The target is an alpha-L-fucosidase domain protein from Bacteroides.

Target sequence: MPALPDAWKDGSISGICAKGNFEVDLSWKNGQLAEATIFSKAGEPCTVRYGDKTLSFKTSKGKVYKLALDADRLVIK

Starting nanobody, numbered sequentially along its chain: QVQLQESGGGLVQPGGSLRLSCAASGSTSGILNMGWYRQPPGKQREWVATILDNGKIFYADSVKGRFAISRDNAKNTVYLQMNDLKPEDTAVYYCNAQLPDYDSWGQGTQVTVSS

Folding the sequences together gives this model.
């Protein structure tokens, strides 16, 4: 599966690429986000937007956060 | 539970090298990443390096180009190769494994860089 399908562009993950040092891996199923894996390099707060869904959370350097859709809501697993 | 055991610390002169090892045992299938942290004398613990379950690697700026993290999946062991060691690298080095609900930490291994 390609690393950045069109769903990434439609659901843009704001705050990850514009602020703080994060690394993001995405997995997709049937054209929809299955999981976002976010590694915090700088320990900055993270805000993720996917379509009309938004999630904000604190992070620590060196830690990973896995986000997924649960009942159409963006949650940390 | 996941248990971690570090080894490989010691006394070394500036410019020298050491290799730390961290063996993971127990319920290791849920580990999200493994990494190294260090606590210099009188200071807070600080992040050093991380290797993710997919193999991606990240370093703190202070160690880039000098330290290399690697993993041997057959042995459930993570290594930290430390080259060009400096006195400011003196610390207790801790191995960490992140799981969804908790972190596991080793007991720590002392690294001392001194003439």
């Amino acid at each position: 599966m390609p690393a950045l399908p069109d769903a990434w562009k439609d659901g843009s993950i704001s705050g990850i690429c514009a602020k703080g040092n994060f690394e993001v891996d995405l997995s997709w199923k049937n054209g929809q986000l299955a999981e976002a894996t976010i590694f915090s390099k700088a320990g900055e707060p993270c805000t993720v937007r996917y379509g009309d869904k938004t999630l904000s959370f604190k992070t620590s350097k060196g830690k990973v956060y896995k986000l997924a859709l649960d009942a159409d809501r963006l949650v940390i697993k | 539970q996941v248990q971690l055991q570090e080894s490989g610390g010691g006394l070394v002169q500036p410019g020298g090298s050491l290799r730390l090892s961290c063996a993971a045992s127990g319920s290791t299938s849920g580990i999200l990443n493994m990494g190294w942290y260090r606590q210099p004398p009188g200071k807070q613990r600080e992040w050093v390096a991380t290797i993710l379950d997919n193999g991606k690697i990240f370093y703190a700026d202070s160690v880039k180009g000098r330290f290399a993290i690697s993993r041997d999946n057959a042995k459930n062991t993570v290594y930290l190769q430390m080259n060009d060691l400096k006195p400011e690298d003196t610390a207790v080095y801790y191995c960490n494994a992140q799981l969804p609900d908790y972190d596991s930490w080793g007991q720590g291994t002392q690294v001392t860089v001194s003439s």

All structures and binding effects here are computed, and only experiments could confirm them.

The first candidate is Lys56Ser+Asp103Tyr. Both original binder residues form salt bridges, Lys56 with target Asp25 and Asp103 with target Lys63. The predicted interface is likely worse than that of the parent, meaning the best design so far. No reliable pose emerges, plausibly because two charge pairs vanish together. The parent stays, as it does unless a candidate improves on it.

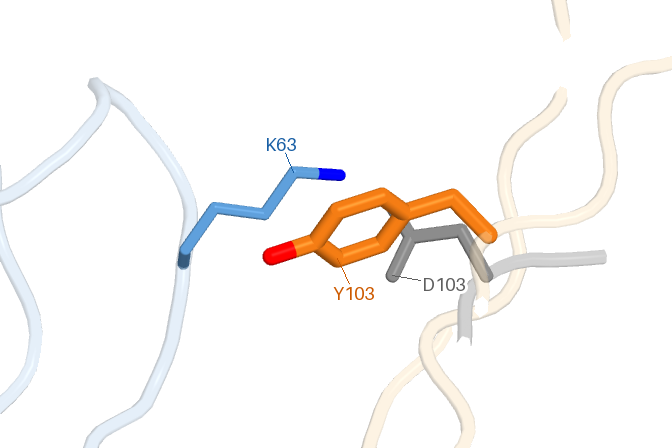
Asp103Tyr beside target Lys63, with the old side chain gray, the new one orange and the target residue blue. Each close-up shows one of several predicted models, with close polar atoms joined by dashes; the description keeps to bonds found in a majority of the models.

Next comes Asn33Tyr+Asp53Tyr. Asn33 in CDR1 only brushes target Gly62, Lys63 and Val64, while Asp53 in CDR2 forms a salt bridge with target Lys66. The prediction flags this pair as probably looser than the parent. The binder cannot be placed with confidence, and either the lost charge or the added bulk could be responsible.

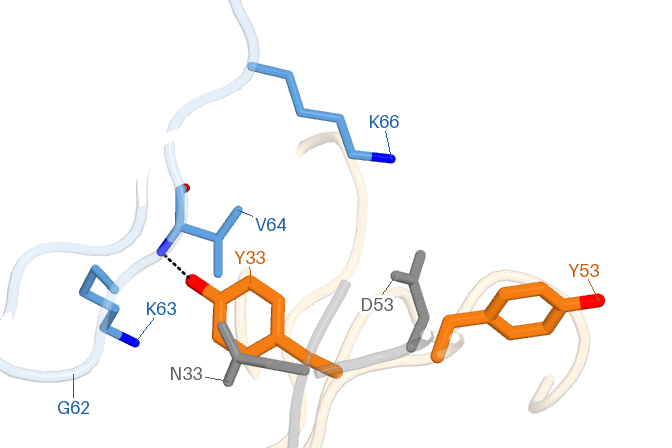
Asn33Tyr+Asp53Tyr near target Gly62, Lys63, Val64 and Lys66.

Phe58Ile replaces a CDR2 ring that lies against target Glu23 and Phe39. On this prediction, binding would be about the same. Ile58 keeps only the Phe39 contact, but binder Lys56 gains a salt bridge to Glu23, which may compensate.

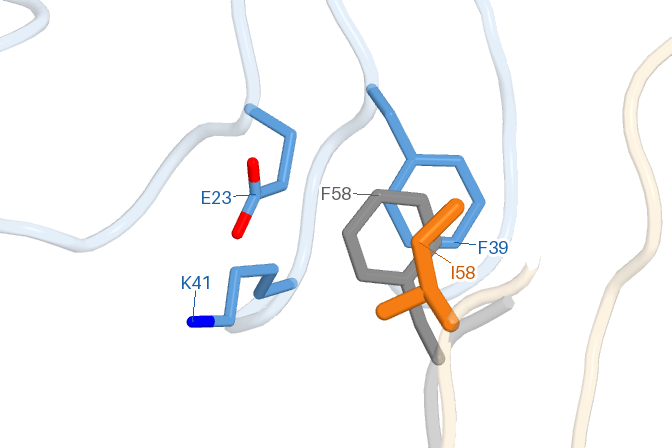
Phe58Ile with target Glu23, Phe39 and Lys41.

Asp103Ser changes only the CDR3 partner of target Lys63. Assessed computationally, the binder underperforms the parent. It has no dependable pose, which suggests that a short, neutral hydroxyl group cannot stand in for the carboxylate.

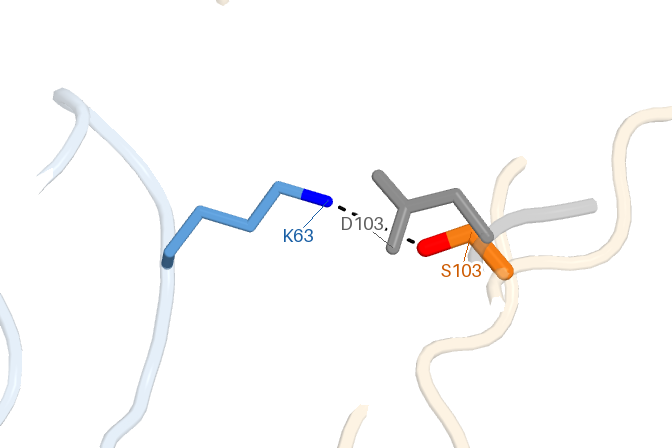
Asp103Ser beside target Lys63.

Phe58Met puts a flexible side chain where the ring meets target Glu23 and Phe39. The modelled interface is likely on a par with the parent's. Met58 keeps both contacts, and binder Lys56 again pairs with Glu23. This position seems to accept several hydrophobic shapes.

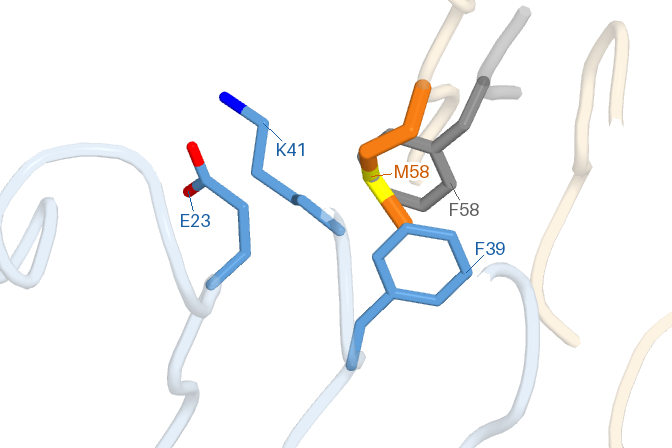
Phe58Met with target Glu23, Phe39 and Lys41.

Asn33Gln+Phe58Tyr lengthens the amide that skims target Gly62 through Val64 and adds a hydroxyl to the ring on target Glu23 and Phe39. The prediction marks it as probably tighter, and it becomes the parent. Gln33 now rests on Val64, while Tyr58 keeps both ring contacts. The extra reach may help, as may a polar ring edge near Glu23, but neither swap is tested alone.

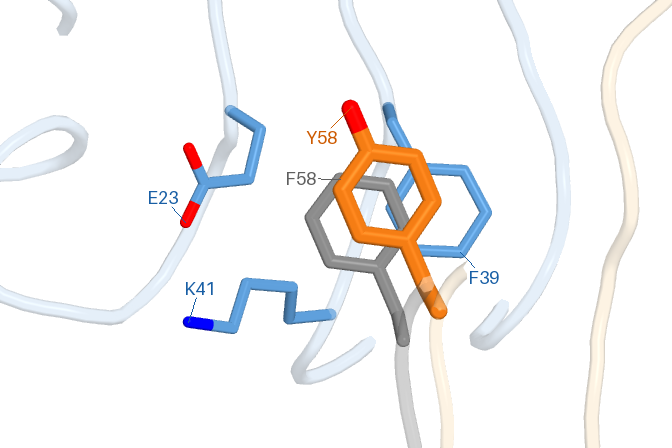
Phe58Tyr with target Glu23, Phe39 and Lys41.

Leu52Gln+Asp103Glu alters a CDR2 leucine touching target Phe39 and Val64, along with the acid paired with target Lys63. Predicted binding would be essentially unchanged. Glu103 keeps the salt bridge, suggesting that charge matters more than length there. Gln52 holds Val64 but loses Phe39, and binder Leu32 and Thr50 also lose packing. New contacts from binder Gln33 and Tyr58, including a hydrogen bond from Gln33 to the Val64 backbone, may offset this.

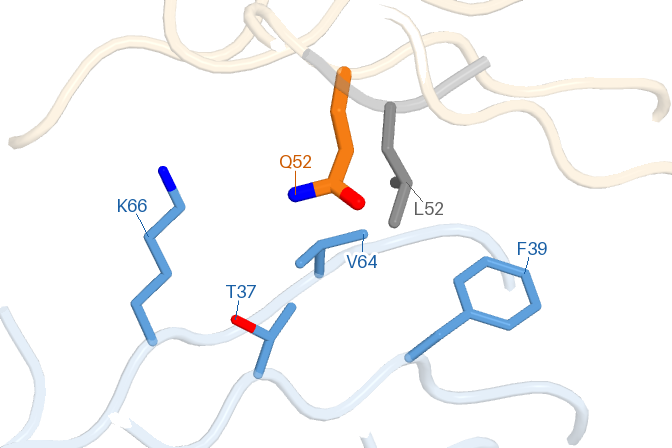
Leu52Gln among target Thr37, Phe39, Val64 and Lys66.

Gln98Glu puts a charge on a CDR3 residue that lies against target Lys63 and Val64 and hydrogen bonds to the Val64 backbone. As modelled, the binder falls short of the parent. Glu98 trades those contacts for a salt bridge to Lys63, and the surrounding contacts shift as in the previous candidate. A likely reason is that a carboxylate, unlike an amide, cannot donate a hydrogen bond to the backbone.

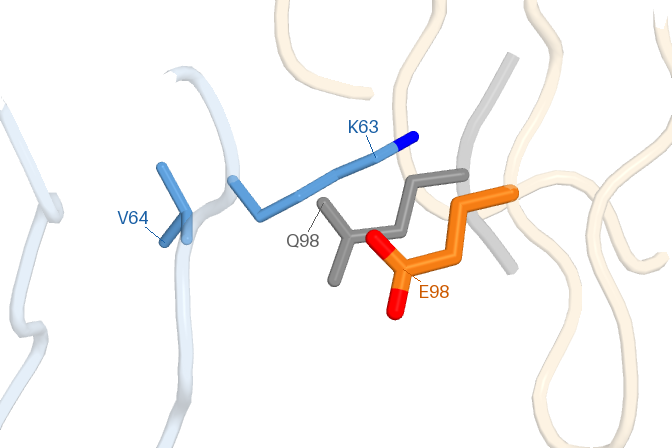
Gln98Glu beside target Lys63 and Val64.

Consider Thr50Trp+Tyr58Val. Thr50 in CDR2 touches target Phe39 and hydrogen bonds to the backbone of target Gly62, and Tyr58 covers target Glu23 and Phe39. The computed interface is likely far worse than the parent's. With no trustworthy pose, we can only infer that tryptophan crowds the site, that valine covers too little of it, or both.

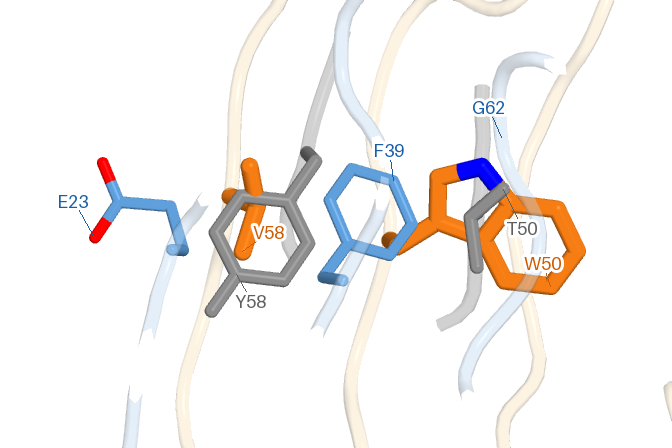
Thr50Trp+Tyr58Val with target Glu23, Phe39 and Gly62.

Pro100Asp places an acid in CDR3, where proline grazes target Lys77. It is flagged in the prediction as probably looser than the parent. Asp100 stays at the fringe of Lys77 without forming a salt bridge, and binder Gln33 gains a hydrogen bond to the backbone of target Gly62. These contacts do not explain the loss, though proline's rigidity may help shape the loop.

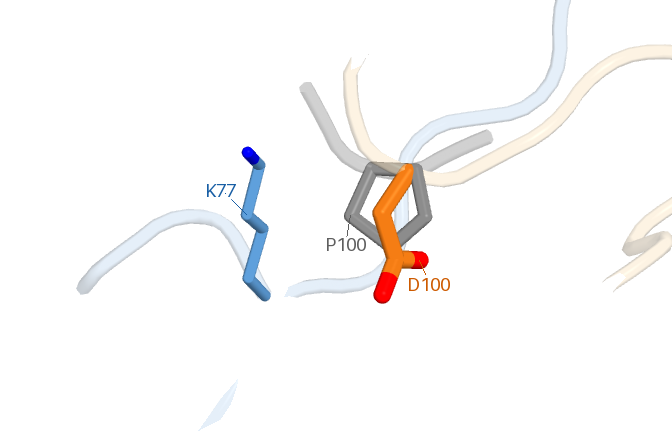
Pro100Asp near target Lys77.

Thr50Trp+Tyr58Phe again replaces the threonine that meets target Phe39 and Gly62, now keeping a ring at the position facing target Glu23 and Phe39. On this prediction, binding would be much weaker. Again the pose is uncertain. Since Phe58 was tolerated in the starting design, suspicion falls on Trp50, which adds bulk and removes the threonine hydroxyl.

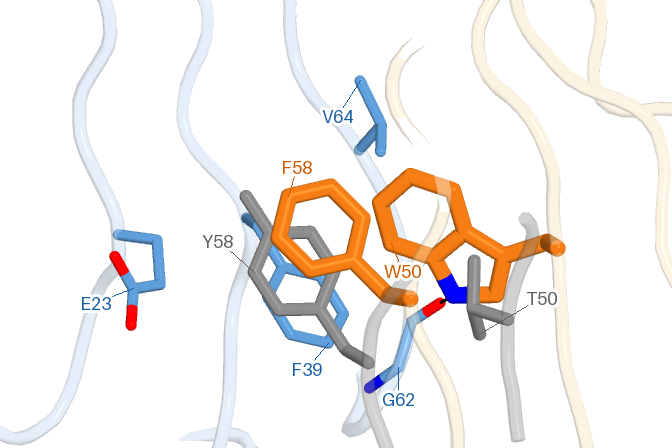
Thr50Trp+Tyr58Phe with target Glu23, Phe39, Gly62 and Val64.

Leu52Met+Asp53Tyr changes the leucine on target Phe39 and Val64 and the aspartate paired with target Lys66. In the computed assessment, the binder underperforms the parent. Met52 preserves both contacts, Tyr53 merely leans on Lys66, and binder Leu32 loses Val64. The missing salt bridge is the likeliest cause, consistent with the earlier candidate containing Asp53Tyr.

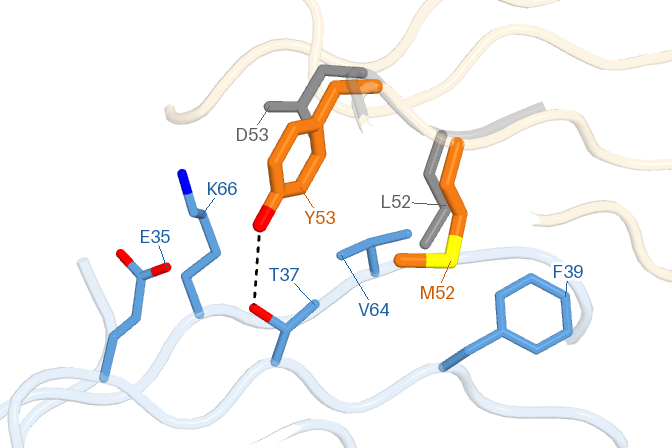
Leu52Met+Asp53Tyr near target Phe39, Val64 and Lys66.

Tyr58Arg brings a positive charge to the ring's place against target Glu23 and Phe39. The predicted interface is likely poorer than the parent's. Arg58 touches both residues and even forms a salt bridge with Glu23, but binder Leu52 loses target Val64. The charge pair apparently does not repay the loss of hydrophobic packing.

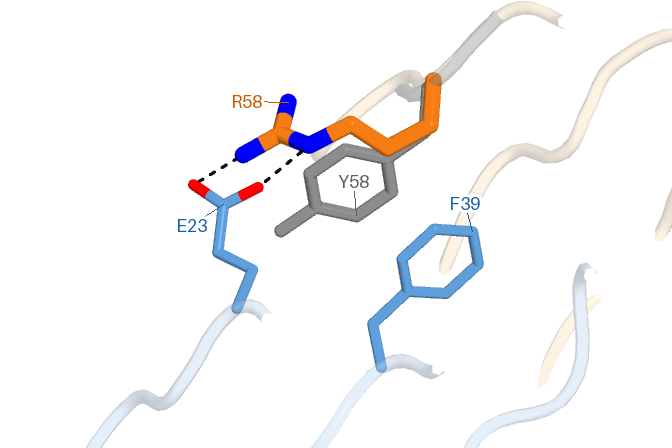
Tyr58Arg beside target Glu23 and Phe39.

Gln33Gly removes the CDR1 side chain resting on target Val64. The prediction flags it as probably tighter, and it becomes the parent. Gly33 makes no lasting contact with the target, so contacts do not explain the gain. Glycine may let the loop settle more comfortably.

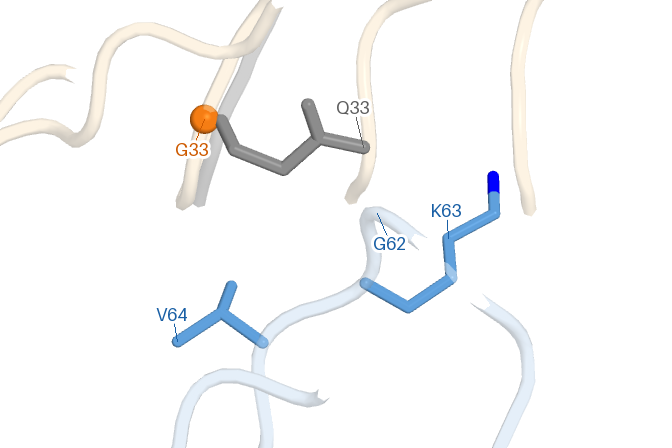
Gln33Gly near target Gly62, Lys63 and Val64.

Leu52Trp+Asn54Met enlarges the leucine on target Phe39 and Val64 and replaces a CDR2 asparagine with no stable target contact. By this estimate, binding would be much weaker. Trp52 touches target Thr37 and Val64 but leaves Phe39, Met54 stays unengaged, and binder Leu32 loses target Val64 and Lys66. The large indole probably pushes neighboring packing apart.

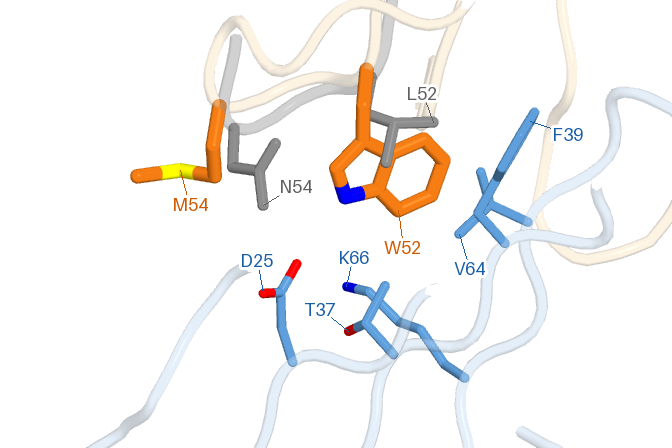
Leu52Trp+Asn54Met with target Thr37, Phe39, Val64 and Lys66.

Leu32Gln+Asp101Phe changes a CDR1 leucine lying on target Val64 and Lys66, plus a CDR3 aspartate with no regular target partner. Assessed computationally, the binder outperforms the parent and replaces it. Gln32 keeps only Lys66, and Phe101 makes no persistent contact, but other contacts rearrange. Binder Gln98 gains a hydrogen bond to the backbone of target Gly62, Pro100 settles on target Lys77, and Asp103 adds packing against target Lys63. Meanwhile, binder Asn96 loses its hydrogen bond to Lys63, and Gln98 its packing on Val64. The benefit may be indirect and cannot be assigned to either swap.

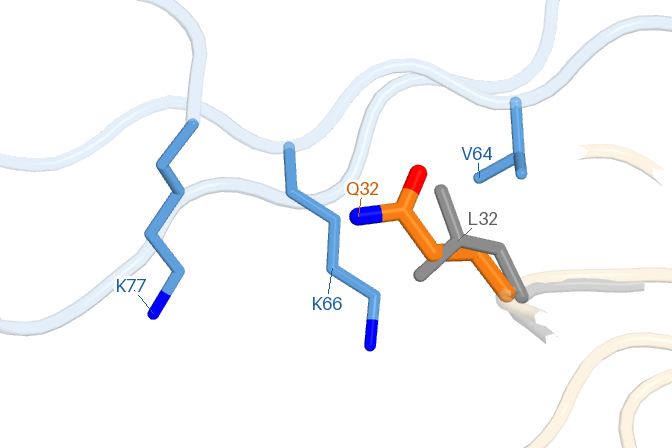
Leu32Gln with target Val64, Lys66 and Lys77.

Met34Thr+Ile57Thr alters one residue each in CDR1 and CDR2, neither in sustained contact with the target. The predicted interface is likely equal to the parent's. Neither threonine engages the target, which probably explains the lack of effect, and the parent is kept.

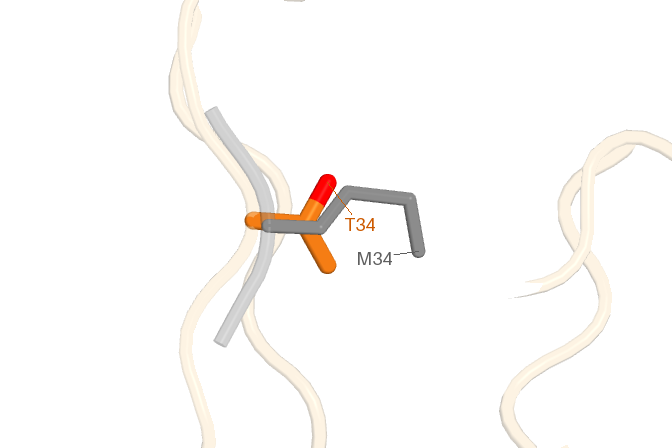
Met34Thr, with no target residue near enough to draw.

The best design overall carries Leu32Gln+Asn33Gly+Phe58Tyr+Asp101Phe relative to the start. It is predicted to bind far better than the starting nanobody, with moderate confidence in the modelled interface.

Final sequence: QVQLQESGGGLVQPGGSLRLSCAASGSTSGIQGMGWYRQPPGKQREWVATILDNGKIYYADSVKGRFAISRDNAKNTVYLQMNDLKPEDTAVYYCNAQLPFYDSWGQGTQVTVSS

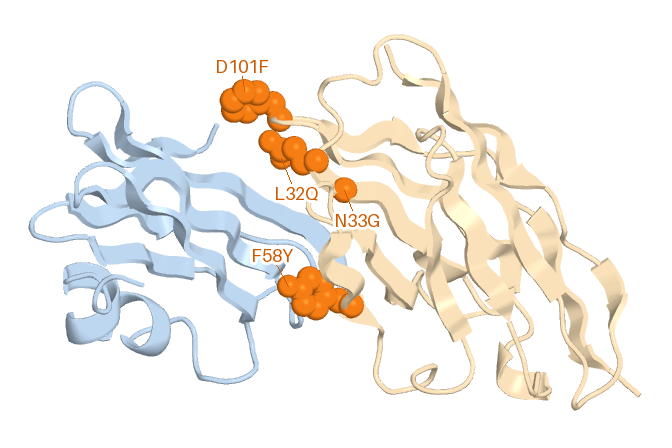
The whole final complex, with the target pale blue, the binder pale orange and side chains that differ from the start as orange spheres.

The predictions favor a binder that covers target Phe39 and Val64 and pairs with the charges around them. Binder Trp47, Thr50 and Tyr58 lie on Phe39, and Leu52 lies on Val64. Position 50 appears to need a small side chain such as threonine, position 52 a medium one, and position 58 an aromatic or other hydrophobic one. Acids are favored at binder positions 53 and 103, facing target Lys66 and Lys63, while binder Lys56 pairs with target Asp25.

Binder Tyr37, Thr50 and Gln98 hydrogen bond to the target backbone between Lys61 and Val64, and position 98 does better as an amide than as an acid. At the margins, the predictions favor binder Gly33, Pro100, and Gln32 together with Phe101. They argue against tryptophan at 50 or 52, although each was tried only alongside another swap, and against removing the paired acids. They also discourage adding a charge at 58, 98 or 100 simply because an opposite one is nearby, since even a salt bridge that forms can be worth less than what it replaces.